Interviewer: What is the target?

Designer: A MoaD/ThiS family protein from Gammaproteobacteria. Our nanobody is modelled against a patch of helices and neighbouring loops. All structures here are computed, so every binding effect is a prediction rather than a measurement.

Interviewer: The target sequence is: MTTVTVRIPSPLRSHADGQAELTVSGATVGEILVELARRYPALGQRLLTPEGAVRPYVNLFVGERNLNALAGLDTPLQGGEVISVLPAVAGGQRGKGIRRA

The starting nanobody, numbered sequentially rather than by an antibody scheme, is: QVQLVESGGGLVQPGGSLRLSCAASRSISDAVIVGWYRQAPGKERESVASHLYGRLEMYADSVKGRFTISRDNAKNTVYLQMNSLKPEDTAVYYCTTRYPGESRLSWGQGTQVTVSS

Computed backbone of the complex, before any changes:
Amino acid sequence: MTTVTVRIPSPLRSHADGQAELTVSGATVGEILVELARRYPALGQRLLTPEGAVRPYVNLFVGERNLNALAGLDTPLQGGEVISVLPAVAGGQRGKGIRRA
Amino acid sequence: QVQLVESGGGLVQPGGSLRLSCAASRSISDAVIVGWYRQAPGKERESVASHLYGRLEMYADSVKGRFTISRDNAKNTVYLQMNSLKPEDTAVYYCTTRYPGESRLSWGQGTQVTVSS
Repeated sequence: MTTVTVRIPSPLRSHADGQAELTVSGATVGEILVELARRYPALGQRLLTPEGAVRPYVNLFVGERNLNALAGLDTPLQGGEVISVLPAVAGGQRGKGIRRA
Repeated sequence: QVQLVESGGGLVQPGGSLRLSCAASRSISDAVIVGWYRQAPGKERESVASHLYGRLEMYADSVKGRFTISRDNAKNTVYLQMNSLKPEDTAVYYCTTRYPGESRLSWGQGTQVTVSS
């Protein structure tokens, strides 16, 4: 069972019962985010689109590395990682492979 | 490269039901996203239902409680059960998948659903 810690920024903590950190199980970043959305639907709405993509105003880090520099939601986890949810700065860019309707 | 073929569309009266099927040429148990989109005339394509990472079903607000996504891994088939259909549900419905490592969704060619008296 692969577990990680997810750090929740202050503006989103009301959607996670006021918690700053959550312990979540999953083998990839995508699994972690959908498990958060399952437990905390209002938090999930702030993090994910209905299609399962990360909202553009959210940055995710695995440790010190931005998710966009990794394998995105398919990034594998080994256990014990810290995933940080941070607001994206105005004008932030996303990497290749992001689909648009 | 996965091929997706939708079926089960048609003409139905308001309040009726339809079940859409999507046959996949590749094992859907390996997909991280399976889903349904729709596009009505003159409108942008929109997500209708998704099954994400084997853990979460998500639905558009307009279809919650009326539509259910499901799948049969043994048959490599994704379903959309559509109940209490309304004229606003009239659209071409597309099956979608994404497998690990893919950067974008794969799409079927679509099946027409028409809800009219």

Binder Ser50 hydrogen-bonds to the backbone of target Pro50, while Arg104 has no stable contact. What do p.Ser50Tyr and p.Arg104Glu do to binding?

Designer: They greatly impair predicted binding. No reliable pose emerges, so contacts cannot explain why. The start remains the working design.

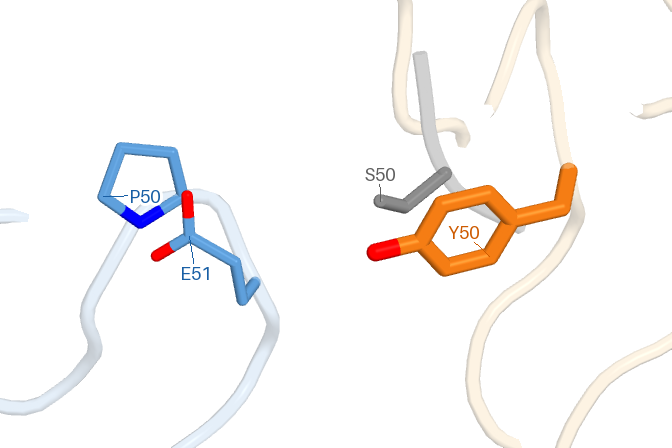
The p.Ser50Tyr substitution near target Pro50 and Glu51, with the old side chain gray, the new orange and target residues blue. Only one of the repeated predictions is pictured each time, with dashes for its possible hydrogen bonds; only those that persist from model to model count as bonds in the text.

Interviewer: Binder Ile33 grazes target Glu51, Leu52 and Tyr53 cover target Val34, and Ser103 has no partner. What verdict would you give p.Ile33Asn, p.Leu52Arg, p.Tyr53Leu and p.Ser103Gly?

Designer: Very unfavourable; predicted binding drops, with no dependable pose. Arginine may suit that hydrophobic spot poorly.

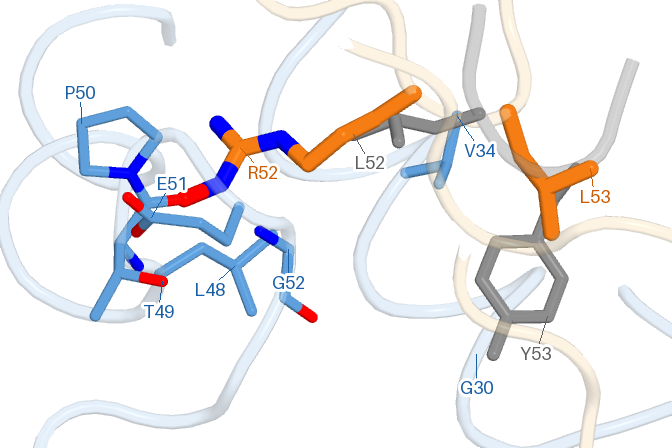
Binder p.Tyr53Leu and p.Leu52Arg near target Gly30, Val34 and Gly52.

Interviewer: Binder Leu56 rests on target Val34 and Arg38. Would p.Leu56Phe, with p.Arg104Met outside the interface, be a gain or a loss?

Designer: A predicted loss. Phe56 meets target Ala37, Pro41 and Gly44 instead, and binder Arg55 loses its salt bridge to target Glu31. The ring may not fit leucine's place.

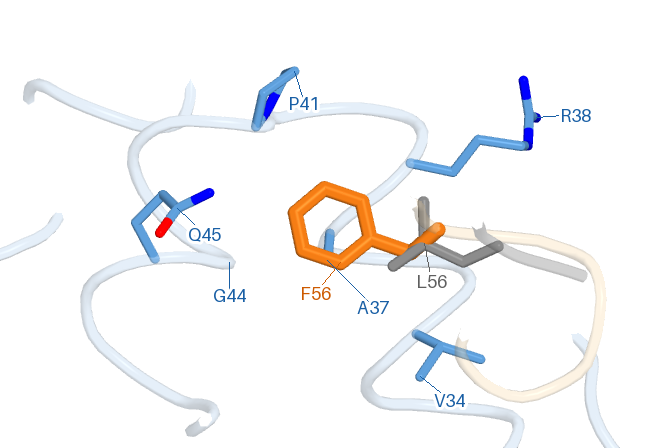
Binder p.Leu56Phe near target Val34, Ala37, Arg38 and Pro41.

Interviewer: Binder Arg55 forms salt bridges with target Glu31 and Glu35 and contacts Ser25 and Val34; binder Ser29 has no partner. How would a mutant with p.Ser29Ala and p.Arg55Lys compare?

Designer: Comparable predicted affinity, so neither is kept. Lys55 retains only the packing against target Val34, suggesting those bridges add little.

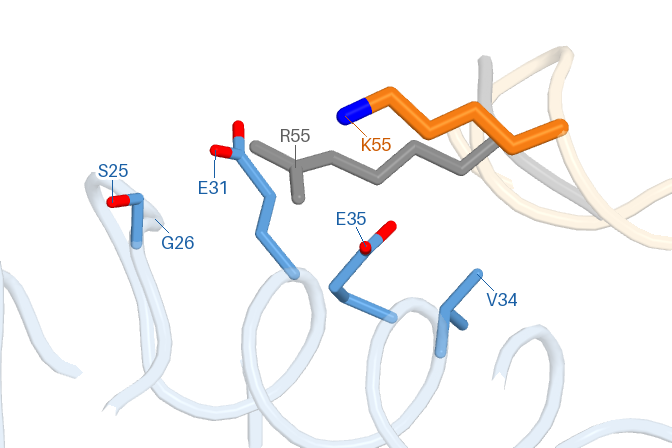
Binder p.Arg55Lys near target Glu31, Val34 and Glu35.

Interviewer: Binder Pro100 brushes target Asp74. Is binding better after p.Pro100Met, with p.Arg104Glu outside the interface?

Designer: Better, yes, in the prediction, and both enter the working design. Met100 lies against target Asp74, which gains a hydrogen bond from binder Tyr53. Glu104 has no partner, so methionine's reach is the likelier cause, though it isn't isolated.

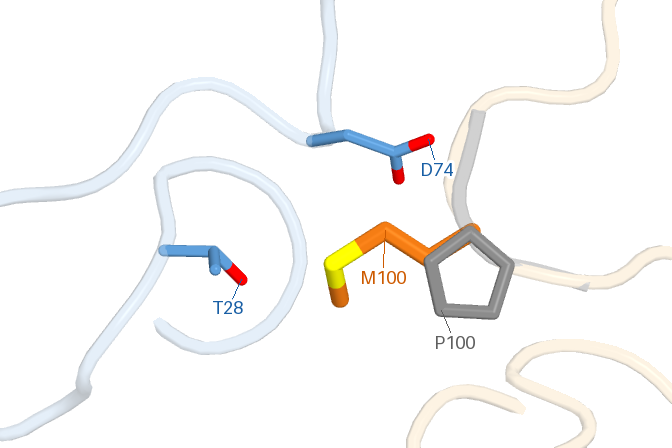
Binder p.Pro100Met near target Thr28 and Asp74.

Interviewer: Binder Ser50 still bonds to target Pro50, and the binder's own Val34 makes no lasting contact. What do p.Val34Leu and p.Ser50Tyr do?

Designer: They enhance predicted binding, and both are kept. Tyr50 hydrogen-bonds to the backbone of target Pro50, Glu51 and Gly52, while Leu34 stays off the target. Tyrosine fared badly earlier, so its value may depend on binder Leu34 or Met100.

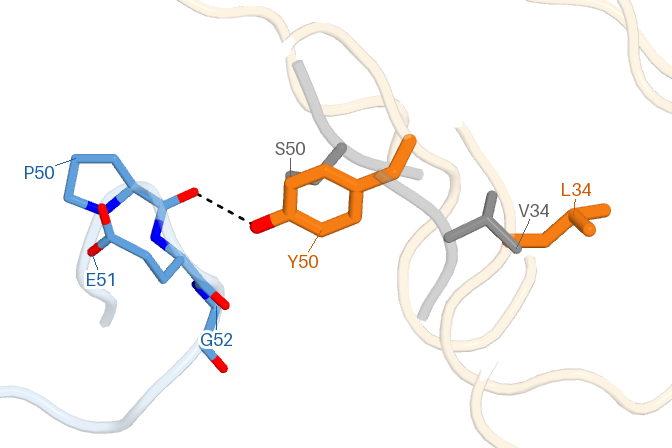
Binder p.Ser50Tyr and p.Val34Leu, with target Pro50, Glu51 and Gly52.

Interviewer: Binder Leu52 and Tyr53 cover target Val34; Tyr53, Met100 and, faintly, Val32 reach target Asp74. Your verdict on p.Val32Tyr, p.Leu52Met, p.Tyr53Ser and p.Met100His?

Designer: Unfavourable; predicted binding falls sharply. The pose shifts, Ser53 keeps only target Val34, and His100 hardly reaches target Asp74. Losing tyrosine's broad ring probably contributes.

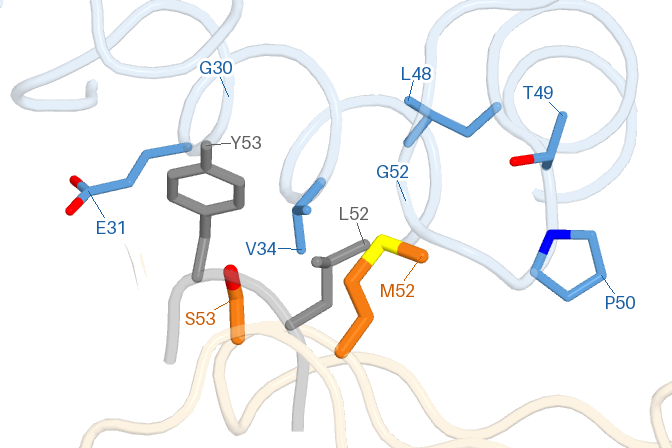
Binder p.Tyr53Ser and p.Leu52Met near target Gly30, Glu31 and Val34.

Interviewer: Binder Tyr50 holds the target's Pro50 loop, Met100 and marginally Val32 meet target Asp74, and Ile33 is now unengaged. Are p.Val32Thr, p.Ile33Arg, p.Tyr50Ser and p.Met100Lys a gain or a loss?

Designer: A large predicted loss. Arg33 bonds to target Glu51's backbone, but Ser50 bonds only to target Pro50, and Thr32 and Lys100 disengage. This seems to undo the earlier gains.

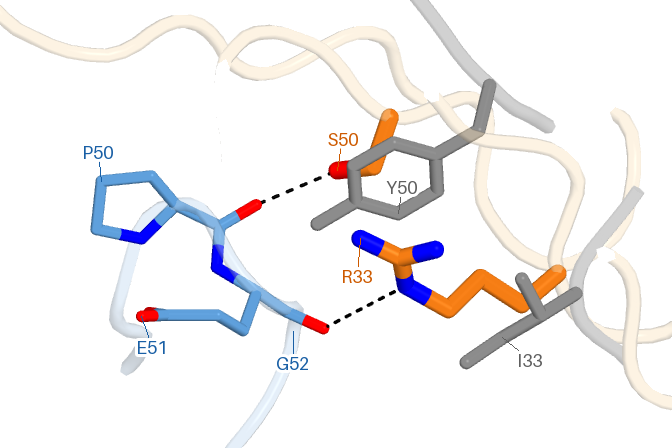
Binder p.Tyr50Ser and p.Ile33Arg near target Pro50, Glu51 and Gly52.

Interviewer: Binder Leu52 sits on target Val34, and Arg55 pairs with target Glu31 and Glu35. How would affinity compare with p.Leu52Glu and p.Arg55Asn?

Designer: It is predicted to be far lower, without a convincing pose. Adding negative charge and removing positive charge probably suits this acidic surface badly.

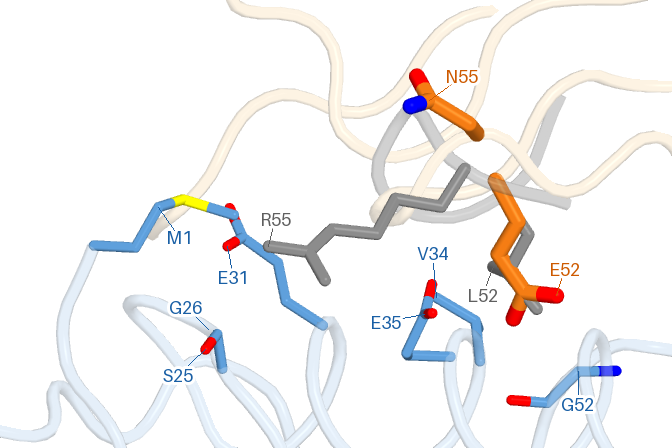
Binder p.Arg55Asn and p.Leu52Glu, overlaid on the earlier pose, near target Glu31, Val34 and Glu35.

Interviewer: Binder Arg55 has those same bridges, while Ser29, Asp30 and Ile33 lack stable contacts. Is binding better after p.Ser29Ala, p.Asp30Gly, p.Ile33Ala and p.Arg55Lys?

Designer: Yes, predicted binding is better, and this mutant becomes the working design. Lys55 bridges to target Glu35. The pose shifts: binder Tyr50 loses its backbone bonds, while framework Tyr37 hydrogen-bonds to target Glu51. Since p.Ser29Ala with p.Arg55Lys was neutral before, the smaller residues at binder positions 30 and 33 may permit this reseating.

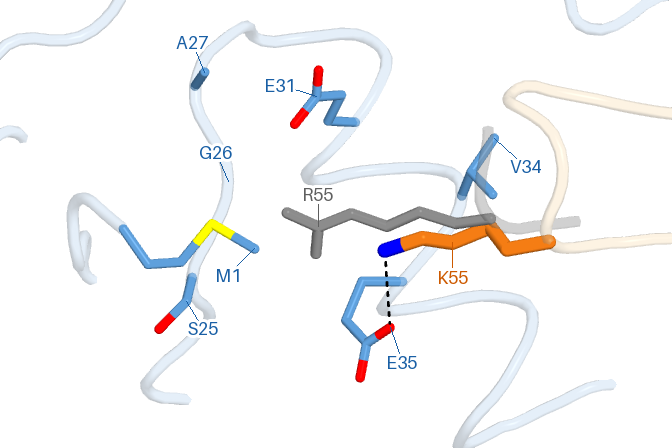
Binder p.Arg55Lys with target Ser25, Glu31, Val34 and Glu35.

Interviewer: Binder Leu52 now touches target Val34, Glu51 and Gly52, and binder Glu102 skims target Asp74. What do p.Leu52Gln and p.Glu102Asp do?

Designer: They severely impair modelled binding, leaving no trustworthy pose. Even an uncharged polar group may be unwelcome in leucine's place.

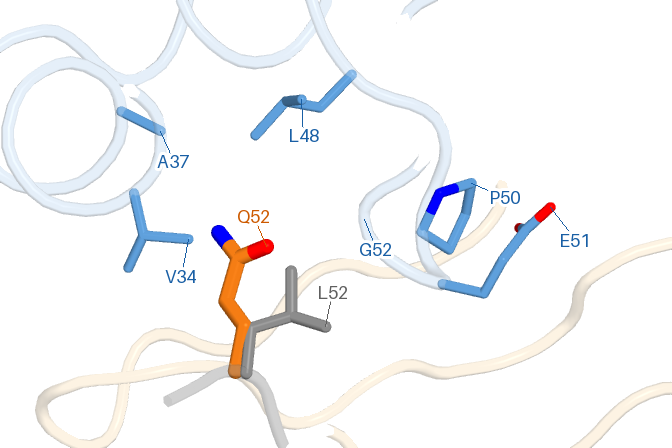
Binder p.Leu52Gln, overlaid on the earlier pose, near target Val34, Glu51 and Gly52.

Interviewer: Binder Tyr50 and, lightly, Tyr59 touch target Pro50; Leu56 covers target Val34, Ala37 and Arg38; binder Arg98 bridges to target Asp74. Your verdict on p.Tyr50Phe, p.Leu56Phe, p.Tyr59Asn and p.Arg98Lys?

Designer: Strongly unfavourable for predicted binding. Phe50 keeps only target Pro50, Phe56 only target Ala37, Asn59 disengages, and Lys98 loses the salt bridge. These losses probably add up.

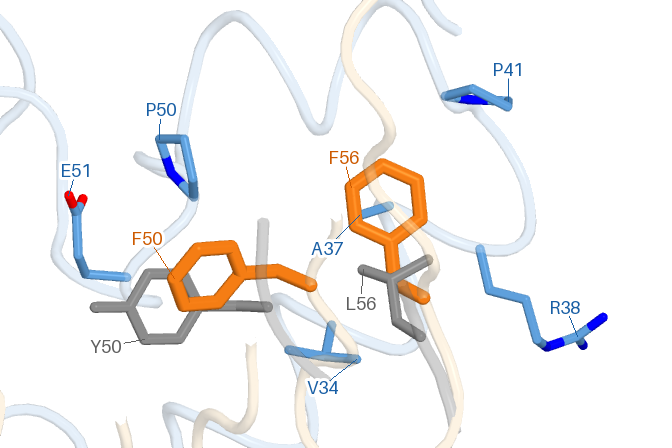
Binder p.Leu56Phe and p.Tyr50Phe near target Val34, Ala37, Pro50 and Glu51.

Interviewer: Binder Tyr53 and Leu56 lie along the target's Val34 helix; Met58 and, faintly, Tyr59 meet target Gln45 and Pro50. Would p.Tyr53Ile, p.Leu56Met, p.Met58Tyr and p.Tyr59Val be a gain or a loss?

Designer: A heavy predicted loss, with no settled pose. Reshaping so much of CDR2 may spoil its fit.

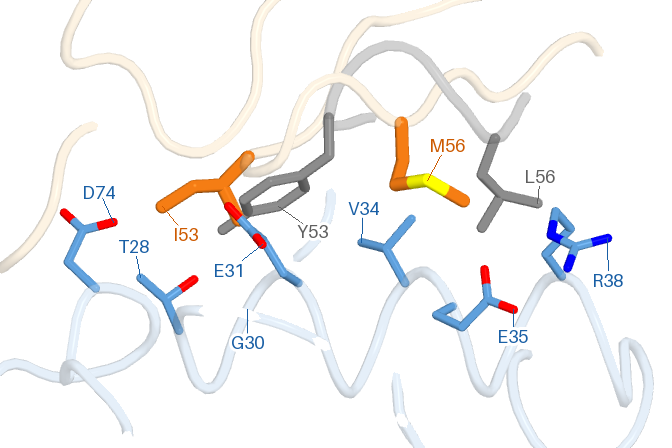
Binder p.Tyr53Ile and p.Leu56Met near target Glu31, Val34 and Arg38.

Interviewer: Binder Tyr50 leans on target Pro50 and Glu51, and binder Gly101's backbone bonds to target Asp74. How would a mutant with p.Tyr50Arg and p.Gly101Ala compare?

Designer: Much lower expected affinity. Arg50 touches target Glu51 without a salt bridge, and binder Tyr37 and Ser47 lose their hydrogen bonds to it. Ala101 loses the backbone bond, perhaps because that turn needs glycine's flexibility.

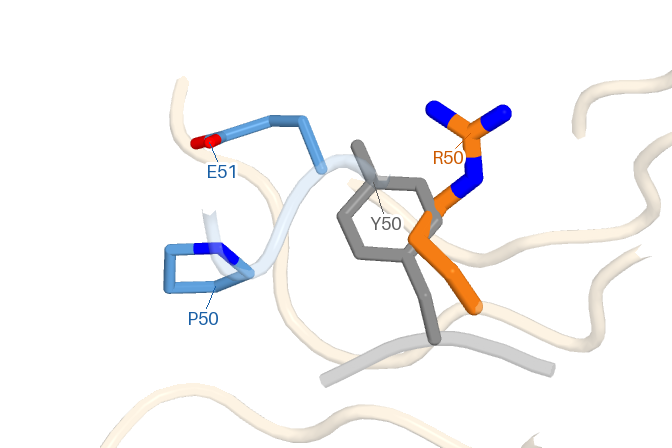
Binder p.Tyr50Arg near target Pro50 and Glu51.

Interviewer: Binder Leu56 covers target Val34, Ala37 and Arg38, while binder Tyr59 skims target Gln45. Is binding better after p.Leu56Glu and p.Tyr59Leu?

Designer: No, it's predicted to be far worse, and the pose is uncertain. Despite target Arg38 nearby, glutamate probably cannot replace hydrophobic packing.

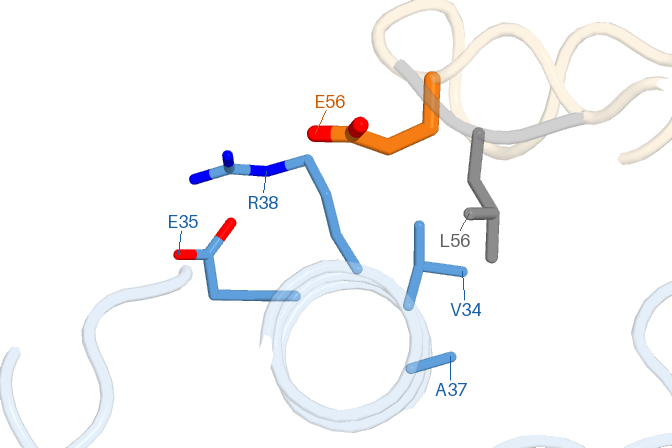
Binder p.Leu56Glu near target Val34, Glu35, Ala37 and Arg38.

Interviewer: Binder Leu52 and Leu56 share target Val34; Tyr50 and, marginally, Tyr59 share target Pro50. What do p.Tyr50Phe, p.Leu52Phe, p.Leu56Phe and p.Tyr59Phe do?

Designer: They greatly weaken computed binding, and no clear pose remains. Hydrophobicity alone seems insufficient; rings may crowd the leucine sites.

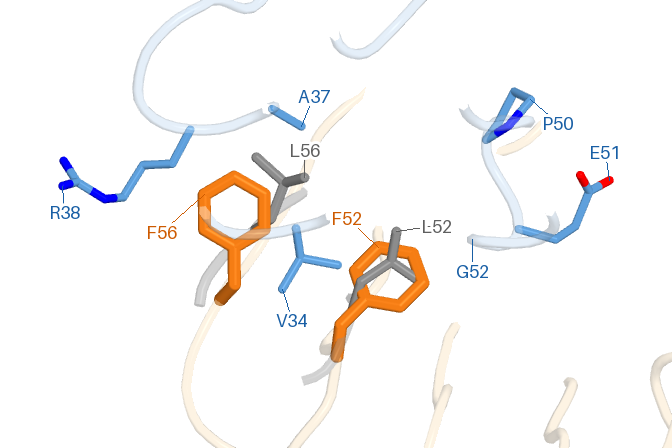
Binder p.Leu52Phe and p.Leu56Phe near target Val34, Ala37 and Gly52.

Interviewer: Binder Tyr50, Leu52 and, faintly, Tyr59 meet the target's Pro50 loop, and Gly101 bonds to target Asp74. Your verdict on p.Tyr50Val, p.Leu52Ile, p.Tyr59Pro and p.Gly101Asp?

Designer: Very unfavourable in the prediction, with no reliable pose. Proline could distort the binder's strand, and Asp101 could repel target Asp74.

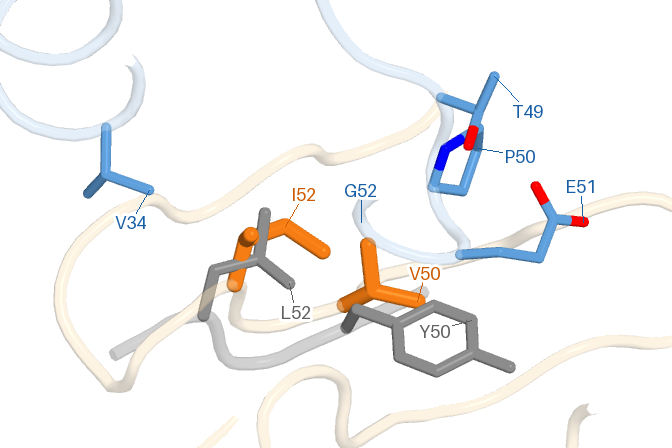
Binder p.Leu52Ile and p.Tyr50Val near target Val34, Pro50 and Glu51.

Interviewer: With both binder leucines on target Val34, are p.Leu52Ile and p.Leu56Arg a gain or a loss?

Designer: A large predicted loss, without a credible pose. Isoleucine's branching may fit poorly, or Arg56 may repel target Arg38.

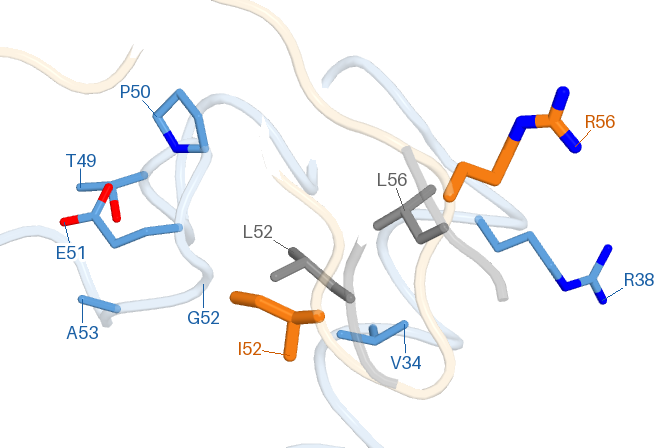
Binder p.Leu52Ile and p.Leu56Arg, overlaid on the earlier pose, near target Val34, Arg38 and Gly52.

Interviewer: Binder Tyr50 rests against target Pro50 and Glu51, and binder Tyr59 grazes target Gln45 and Pro50. How would affinity compare with p.Tyr50Trp and p.Tyr59Lys?

Designer: Predicted affinity is lower. Trp50 keeps both contacts, but Lys59 has none, and binder Tyr37 and Ser47 stop packing against target Glu51. The larger ring may displace its neighbours.

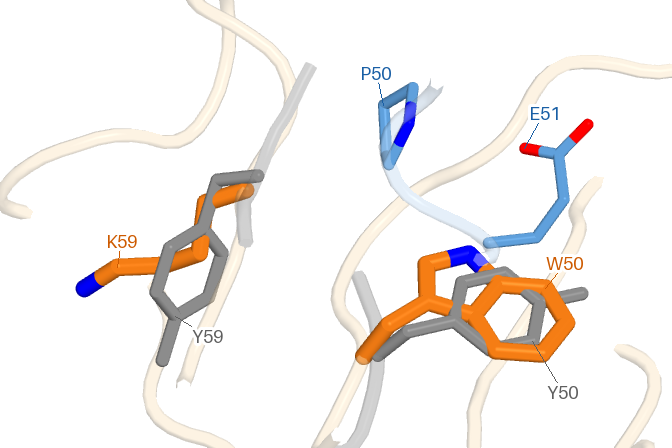
Binder p.Tyr50Trp and p.Tyr59Lys, with target Pro50 and Glu51.

Interviewer: Which design comes out best?

Designer: The one carrying p.Ser29Ala, p.Asp30Gly, p.Ile33Ala, p.Val34Leu, p.Ser50Tyr, p.Arg55Lys, p.Pro100Met and p.Arg104Glu. It has a confidently modelled interface and is predicted to bind far better than the start: QVQLVESGGGLVQPGGSLRLSCAASRSIAGAVALGWYRQAPGKERESVAYHLYGKLEMYADSVKGRFTISRDNAKNTVYLQMNSLKPEDTAVYYCTTRYMGESELSWGQGTQVTVSS

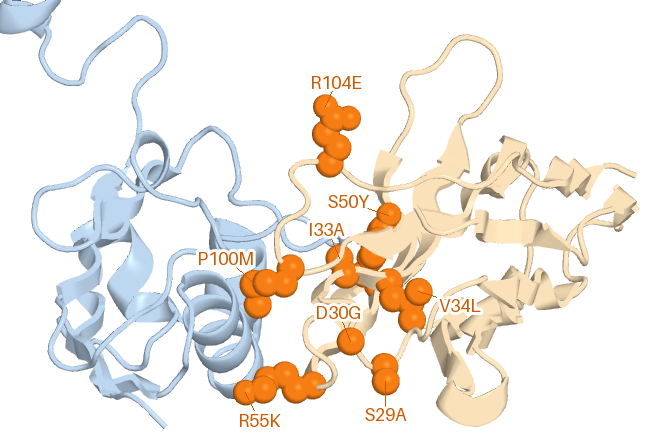
The final complex, with the target pale blue, the binder pale orange and side chains that differ from the start as orange spheres.

Interviewer: What does this target want from a binder?

Designer: The predictions favour hydrophobic cover around target Val34, from binder Leu52, Leu56 and the ring of Tyr53, with lysine or arginine at 55 beside the helix's glutamates. At target Pro50 and Glu51, they favour binder Tyr50, supported by Met58 packing and hydrogen bonds from Tyr37 and Ser47. Target Asp74 takes a salt bridge from binder Arg98, packing from Met100 and a backbone bond from Gly101.

Substitutions came in groups, so individual roles are inferred. Still, the predictions argue against polar or aromatic replacements for binder Leu52 and Leu56, shrinking Tyr53, exchanging Tyr50 once its surroundings suit it, and disturbing the contacts with target Asp74.